Editing a minibinder against a Shewanella response regulator

The starting design was an 88-residue minibinder that laid its helix and fourth strand against a response regulator transcription factor from Shewanella. All structures and binding outcomes here were computed, not measured.

Target sequence: MQKILVISNSVSCSPLLIDFLRLNGFQVSEVDDRQPIMDLISRESPRLVLFDLPLDKTSGFAQCQAIRVSSNIPIILISLSASQKERHQGFHCGADDFVCKPFSLSELLLRIKSVLKRSANRD

Starting binder sequence: GRKRTKTFTIRLRDEDGRIYTARVRAAYDKENEIKLDLPGRPSYTIRYDGDVTPEVLEQIARNLAELLKARAEQKGVRLTAEIEESVN

From the binder's strand, Tyr44 and Ile46 covered target Pro15 and Leu16, with Tyr44 also hydrogen bonding to target Asp19. Binder Tyr48 lay against target Leu80 and Lys101, and its neighbour Asp49 formed a salt bridge with that lysine, despite the target's like-charged Asp52 nearby.

Along the binder's helix, Val56 and Gln59 met the target loop around Pro102, and Asn63 hydrogen bonded to the target backbone at Phe103 and Leu105. Binder Leu64, Leu67, Ala70, Arg71 and Gln74 shared a hydrophobic target patch of Leu16, Phe20 and Leu23, and the arginine also paired with target Asp19. Each mutant was made by editing the best design so far.

Following Tyr44Glu + Leu67Glu, predicted binding was greatly reduced. The binder no longer had a reliable placement. Both edits put carboxylates where large side chains had covered target Leu16 and its neighbours, so the cost of burying charge was a likely cause.

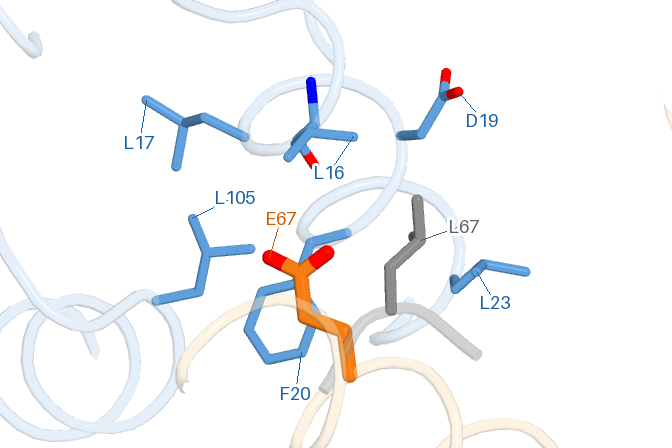
Leu67Glu overlaid on the earlier pose near target Leu16, Asp19, Phe20 and Leu23, with the old side chain gray, the new one orange and target residues blue. These views use one predicted model apiece and draw its polar contacts as dashes; some don't hold up in repeat predictions, and the text doesn't count them.

As far as predicted binding went, Gln59His + Leu67Met was detrimental. The histidine kept target Pro102 but let go of Phe103 and Ser104, while the methionine kept target Leu16 and Leu23 but lost Asp19 and Phe20. Binder Val56 also left the proline, so thinner packing at either site could have been responsible.

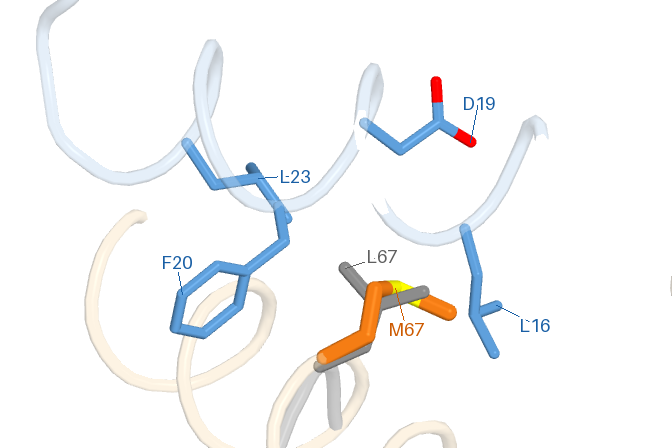
Leu67Met beside target Leu16, Asp19, Phe20 and Leu23.

Leu36Tyr + Val56Glu, applied to this design, yielded a looser predicted binder. The new tyrosine reached target Leu16, but binder Tyr44 lost that contact and its hydrogen bond to target Asp19, as though one ring had displaced the other. The glutamate stayed against target Pro102, while binder Tyr48 came away from target Leu80.

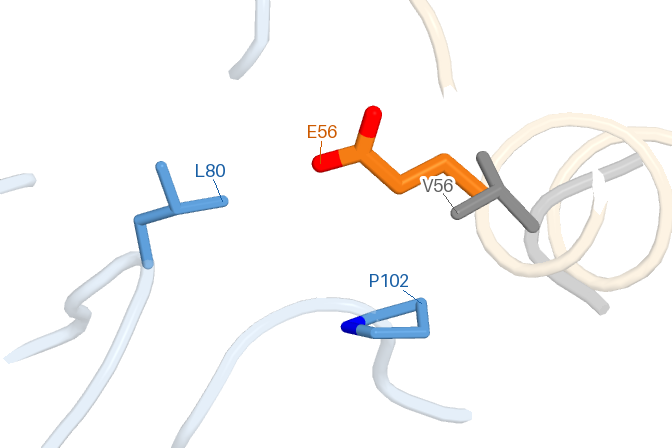
Val56Glu with target Leu80 and Pro102.

Under Arg47Gln + Gly50Leu, the modelled interface became weaker. The glutamine, like the arginine, only grazed target Val11 and Ser12. The leucine gained packing against target Leu80, but binder Asp49 lost its salt bridge to target Lys101. Replacing a flexible glycine may have reshaped the loop that presented the aspartate.

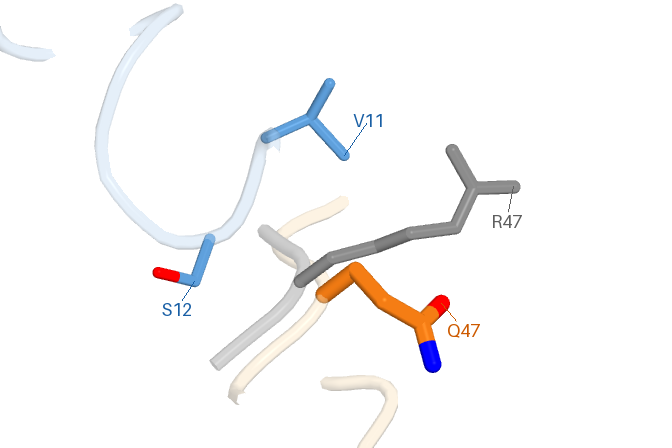
Arg47Gln near target Val11 and Ser12.

After Asp49Thr + Leu67Gln, computed binding fell sharply, and no dependable pose emerged. Threonine could not supply the charge that had paired with target Lys101, and glutamine brought a polar amide to the hydrophobic patch. Either could plausibly have done the damage.

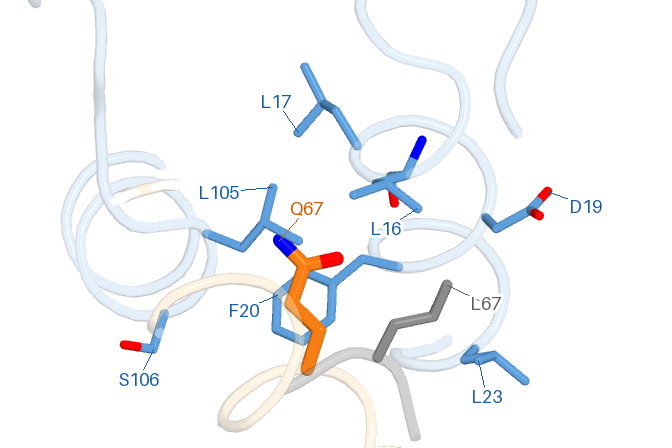
Leu67Gln overlaid on the earlier pose among target Leu16, Phe20, Leu23 and Leu105.

For predicted binding, Glu66Arg + Ala70Met was strongly detrimental, leaving the binder's position uncertain. The glutamate had only brushed target Phe20 and Ser106, while the alanine had sat against target Phe20 and Leu23. Reversed charge and added bulk were both candidates, and this mutant could not separate them.

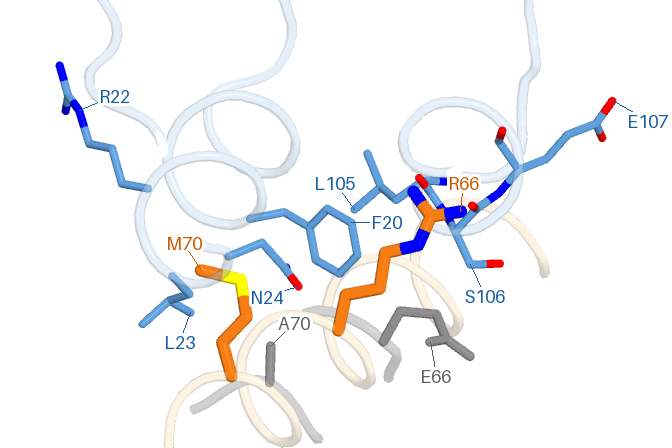
Glu66Arg and Ala70Met overlaid on the earlier pose near target Phe20, Leu23, Ser106 and Glu107.

Leu36Ile + Gln59Phe + Ala70Met gave a binder predicted to be about equivalent to the starting design, which was kept. The isoleucine made no lasting contact, the phenylalanine held target Pro102 and Phe103 without Ser104, and binder Tyr44 lost its packing with target Leu16 and its bond to target Asp19. The methionine fitted against target Phe20 and Leu23, casting suspicion on Glu66Arg in the previous mutant.

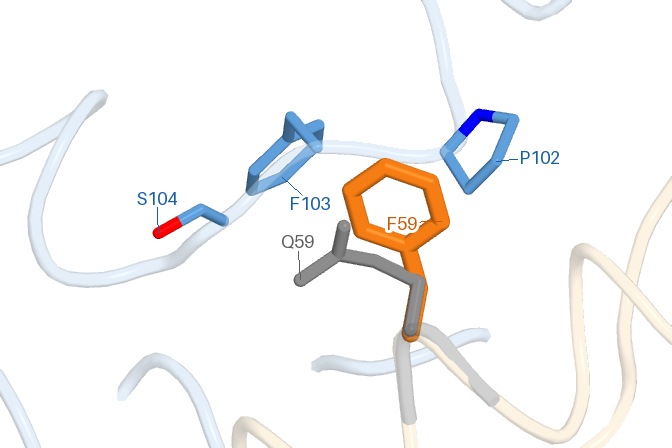
Gln59Phe beside target Pro102, Phe103 and Ser104.

Under Tyr44Leu + Leu64Ile, the modelled interface became neither clearly stronger nor weaker, and the edits were dropped. Binder Leu44 only skimmed target Leu16 and could not hydrogen bond to target Asp19, while the isoleucine preserved packing with target Leu16. Binder Ile46 and Leu67 lost target Pro15 and Leu16, respectively. The contacts did not explain why this cost so little, but the tyrosine appeared dispensable.

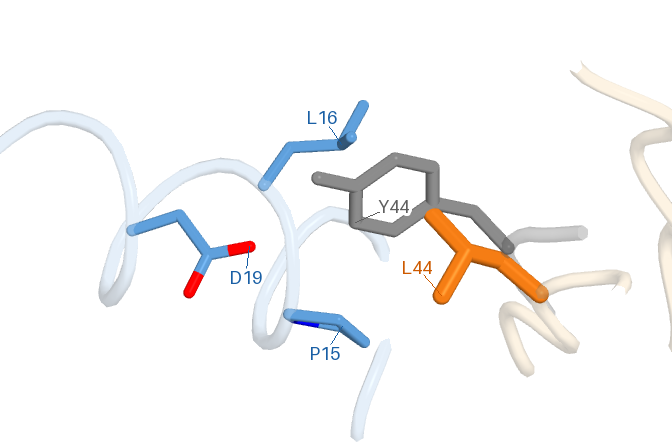
Tyr44Leu with target Pro15, Leu16 and Asp19.

Following Ile60Leu + Asn63Thr + Ala70His, predicted binding was much reduced, with no trustworthy pose to inspect. The isoleucine had hardly reached target Leu16. Threonine was perhaps too short to reproduce the asparagine's bonds to the target backbone, and histidine brought a polar ring toward target Phe20 and Leu23.

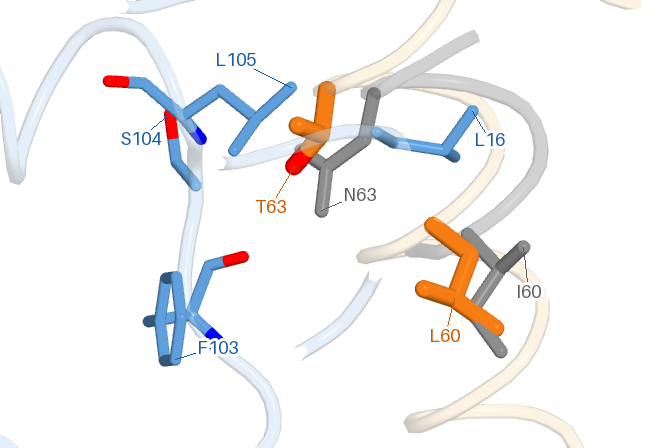
Ile60Leu and Asn63Thr overlaid on the earlier pose near target Leu16, Phe103 and Leu105.

In terms of computed binding, Leu64Ile + Arg71Tyr was roughly neutral and was not kept. The isoleucine again held target Leu16 while binder Leu67 lost it, and binder Glu66 gained contact with target Ser106. The tyrosine stayed against target Leu23 without the salt bridge to target Asp19, suggesting that this charge pair was not essential.

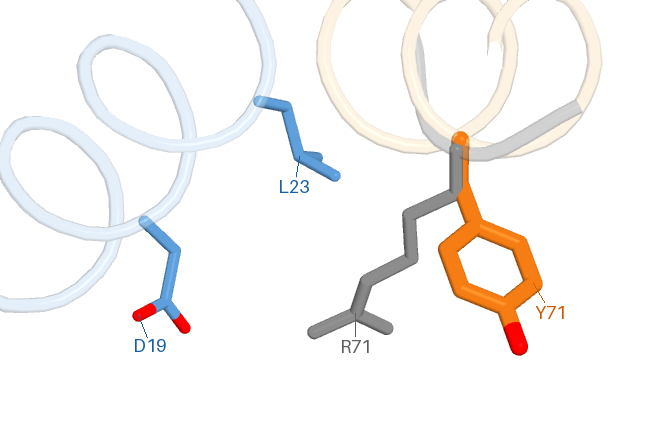
Arg71Tyr beside target Asp19 and Leu23.

Applying Gln59Asn + Glu66Arg yielded a far looser predicted binder that could not be placed with confidence. Asparagine offered less reach toward the target loop from Pro102 to Ser104. Arginine at binder position 66 had again accompanied a lost pose, hinting that it was poorly tolerated, although the glutamate's slight contacts did not show why.

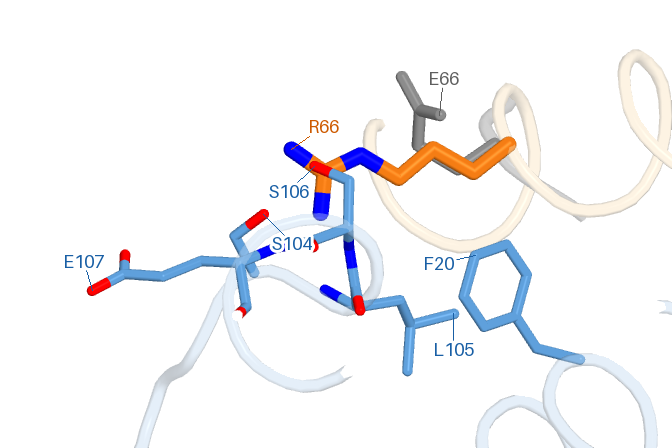
Glu66Arg overlaid on the earlier pose near target Phe20, Ser106 and Glu107.

With Asp49Asn + Asn63Trp, the modelled interface became weaker. The tryptophan spread across target Ser14, Leu16, Leu17, Phe103 and Leu105, keeping the backbone bond to Phe103 but not to Leu105. The new asparagine touched target Val11 and Leu55 but gave up the salt bridge to target Lys101. Binder Tyr48 and Val56 also lost target Leu80 and Pro102, respectively. Gains around the large ring and elsewhere apparently did not repay these losses.

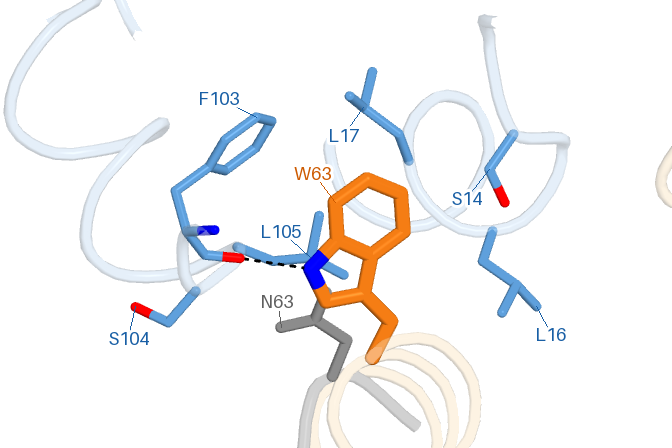
Asn63Trp among target Ser14, Leu16, Leu17, Phe103 and Leu105.

Following Asn63Asp + Arg71Lys, predicted binding was reduced. The aspartate still touched target Leu105 but lost the backbone hydrogen bonds, plausibly because it lacks the amide's donor group. The lysine kept target Leu23 without pairing with target Asp19. Binder Gln59 found a backbone bond to target Phe103, but binder Asp49 lost its salt bridge and Val56 its packing.

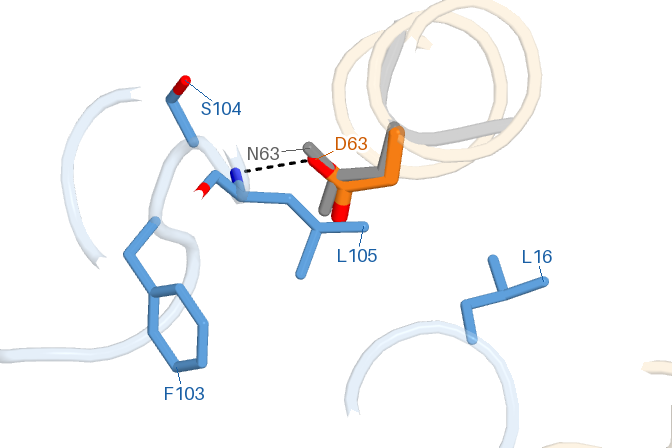
Asn63Asp with target Leu16, Phe103, Ser104 and Leu105.

As far as predicted binding went, Glu33Ile + Leu67Val was beneficial, and this became the best design so far. The valine kept target Leu16 and Phe20 while releasing Asp19 and Leu23, and binder Glu66 settled against target Phe20. A smaller hydrophobic side chain may have let the helix seat better. Binder position 33 made no steady target contact before or after, but isoleucine suits a strand and could have helped through the fold.

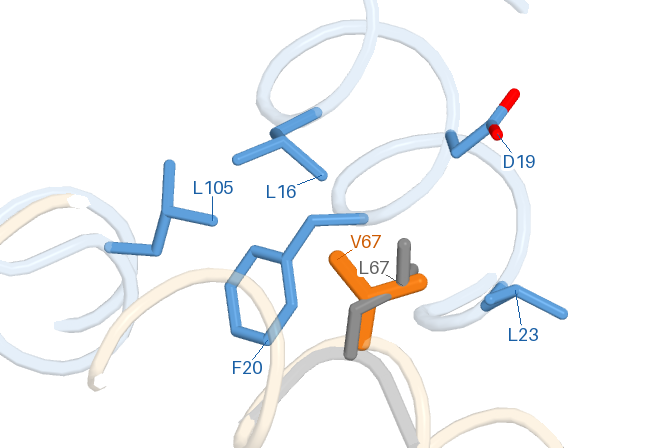
Leu67Val among target Leu16, Asp19, Phe20 and Leu23.

Tyr48Phe + Asn63Ala + Arg71Leu, applied to that new design, yielded a much looser predicted binder. The phenylalanine left target Leu80 and Lys101, the alanine touched target Leu105 without the backbone bonds, and the leucine kept target Leu23. Binder Asp49 and Val56 again lost their hold on target Lys101 and Pro102. A new hydrogen bond from binder Glu66 to target Ser106 seemed poor compensation for releasing so much of that loop.

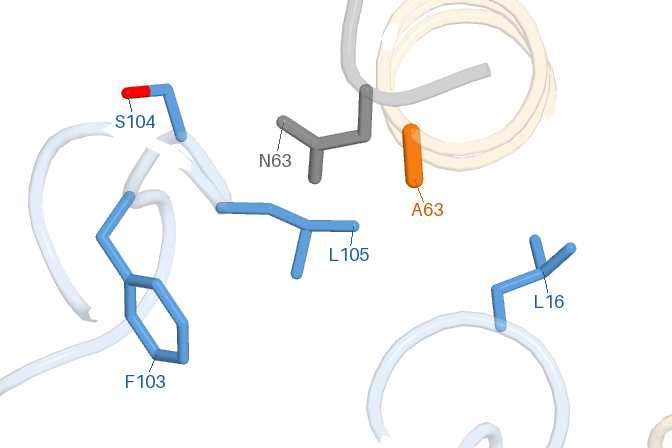
Asn63Ala near target Leu16, Phe103, Ser104 and Leu105.

Under Asn32Gly + Ile46Leu + Glu82Thr, the modelled interface became stronger, and all three edits were carried forward. The leucine covered target Pro15 and Leu16 just as the isoleucine had, and the other two positions had no stable contact with the target. A better fit from the different branching was possible, but the contacts did not explain the gain.

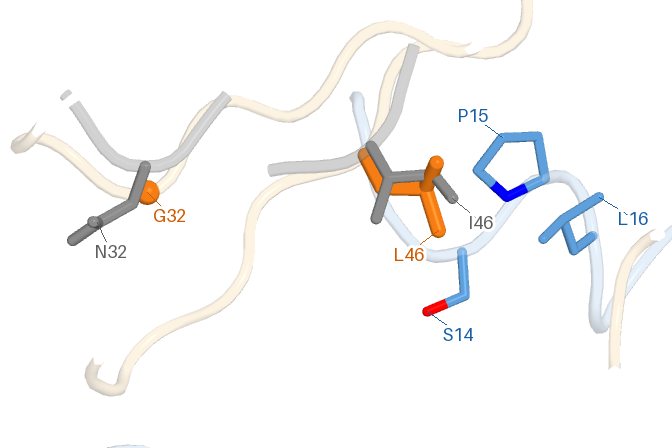
Ile46Leu and Asn32Gly, shown with target Ser14, Pro15 and Leu16.

Following Lys6Arg + Glu73Arg, predicted binding was enhanced, and both edits joined the best design so far. Binder Arg73 donated a hydrogen bond to target Asn24, where the glutamate had made no lasting contact. This extension of the helix's footprint was the likelier cause, since binder position 6 stayed off the interface, though the edits were not tested separately.

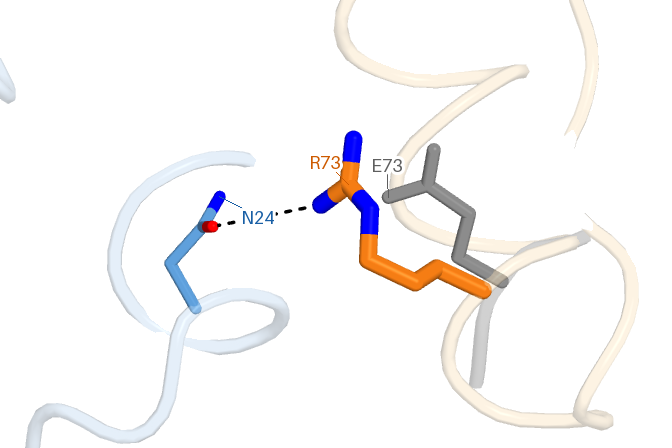
Glu73Arg beside target Asn24.

For computed binding, Leu64Phe + Glu66Pro was severely detrimental. The phenylalanine held target Leu16 but may have crowded out binder Leu46, which lost it. The proline kept target Phe20 but not Ser106 and, lacking a backbone NH, probably disturbed the helix. Binder Tyr48 lost target Lys101, and binder Gln74 lost a hydrogen bond it had by then acquired to the backbone of target Leu23.

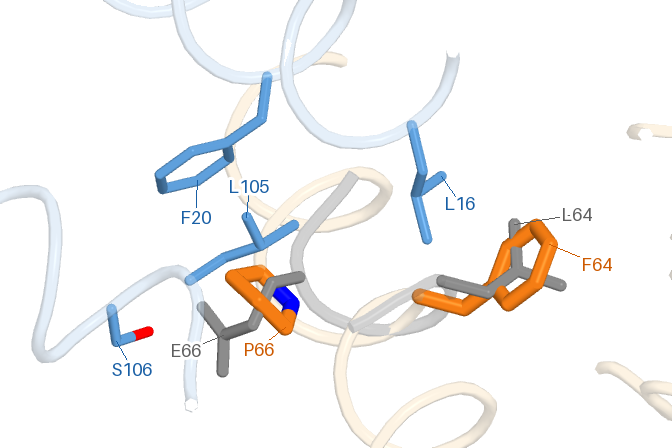
Leu64Phe and Glu66Pro with target Leu16, Phe20, Leu105 and Ser106.

Ala27Ile + Gln74Arg produced a binder predicted to be about level with the best design so far, and was not adopted. Binder position 27 remained without a steady target contact. The arginine lay against target Leu23 without the glutamine's backbone bond, suggesting that packing might be enough there.

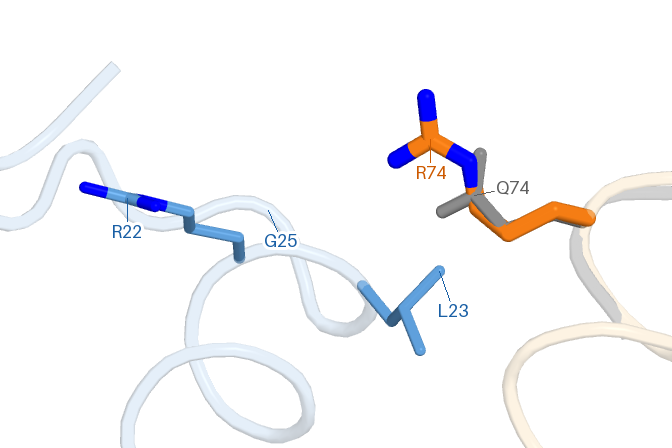
Gln74Arg near target Arg22, Leu23 and Gly25.

The best design overall carried Lys6Arg + Asn32Gly + Glu33Ile + Ile46Leu + Leu67Val + Glu73Arg + Glu82Thr. It was predicted to bind far better than the start, with a confidently modelled interface. Most of the original contacts survived, although binder Arg71 no longer paired with target Asp19, and binder Arg47 now shared a backbone-to-backbone hydrogen bond with target Ser12.

Final binder sequence: GRKRTRTFTIRLRDEDGRIYTARVRAAYDKEGIIKLDLPGRPSYTLRYDGDVTPEVLEQIARNLAEVLKARARQKGVRLTATIEESVN

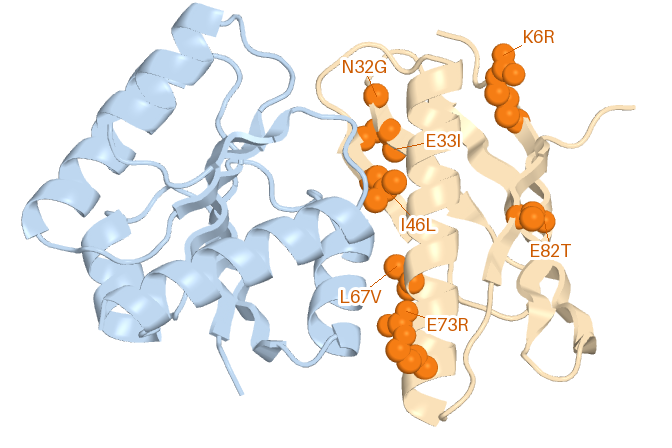
The whole final complex, with the target pale blue, the binder pale orange and side chains that differ from the start as orange spheres.

Taken together, the predictions favored modestly sized hydrophobic side chains over target Pro15, Leu16, Phe20 and Leu23, supplied by binder Leu46, Leu64, Val67 and Ala70. Along the target stretch from Lys101 to Leu105 they favored more specific partners: an asparagine at binder position 63 to bond to the backbone, an aspartate at 49 to pair with the lysine, and packing from Tyr48, Val56 and Gln59. Every mutant that replaced that asparagine or lost that salt bridge fared worse. At the rim, the favored design had binder Glu66 against target Phe20 and Ser106, and binder Arg73 reaching target Asn24, while binder positions 44, 71 and 74 could give up their polar bonds at little apparent cost.

The predictions argued against charged or polar side chains at binder position 67, against arginine or proline at 66, and against bulk that gained local packing at the expense of neighbouring contacts. Because every mutant combined edits, these preferences remain inferences about the individual positions.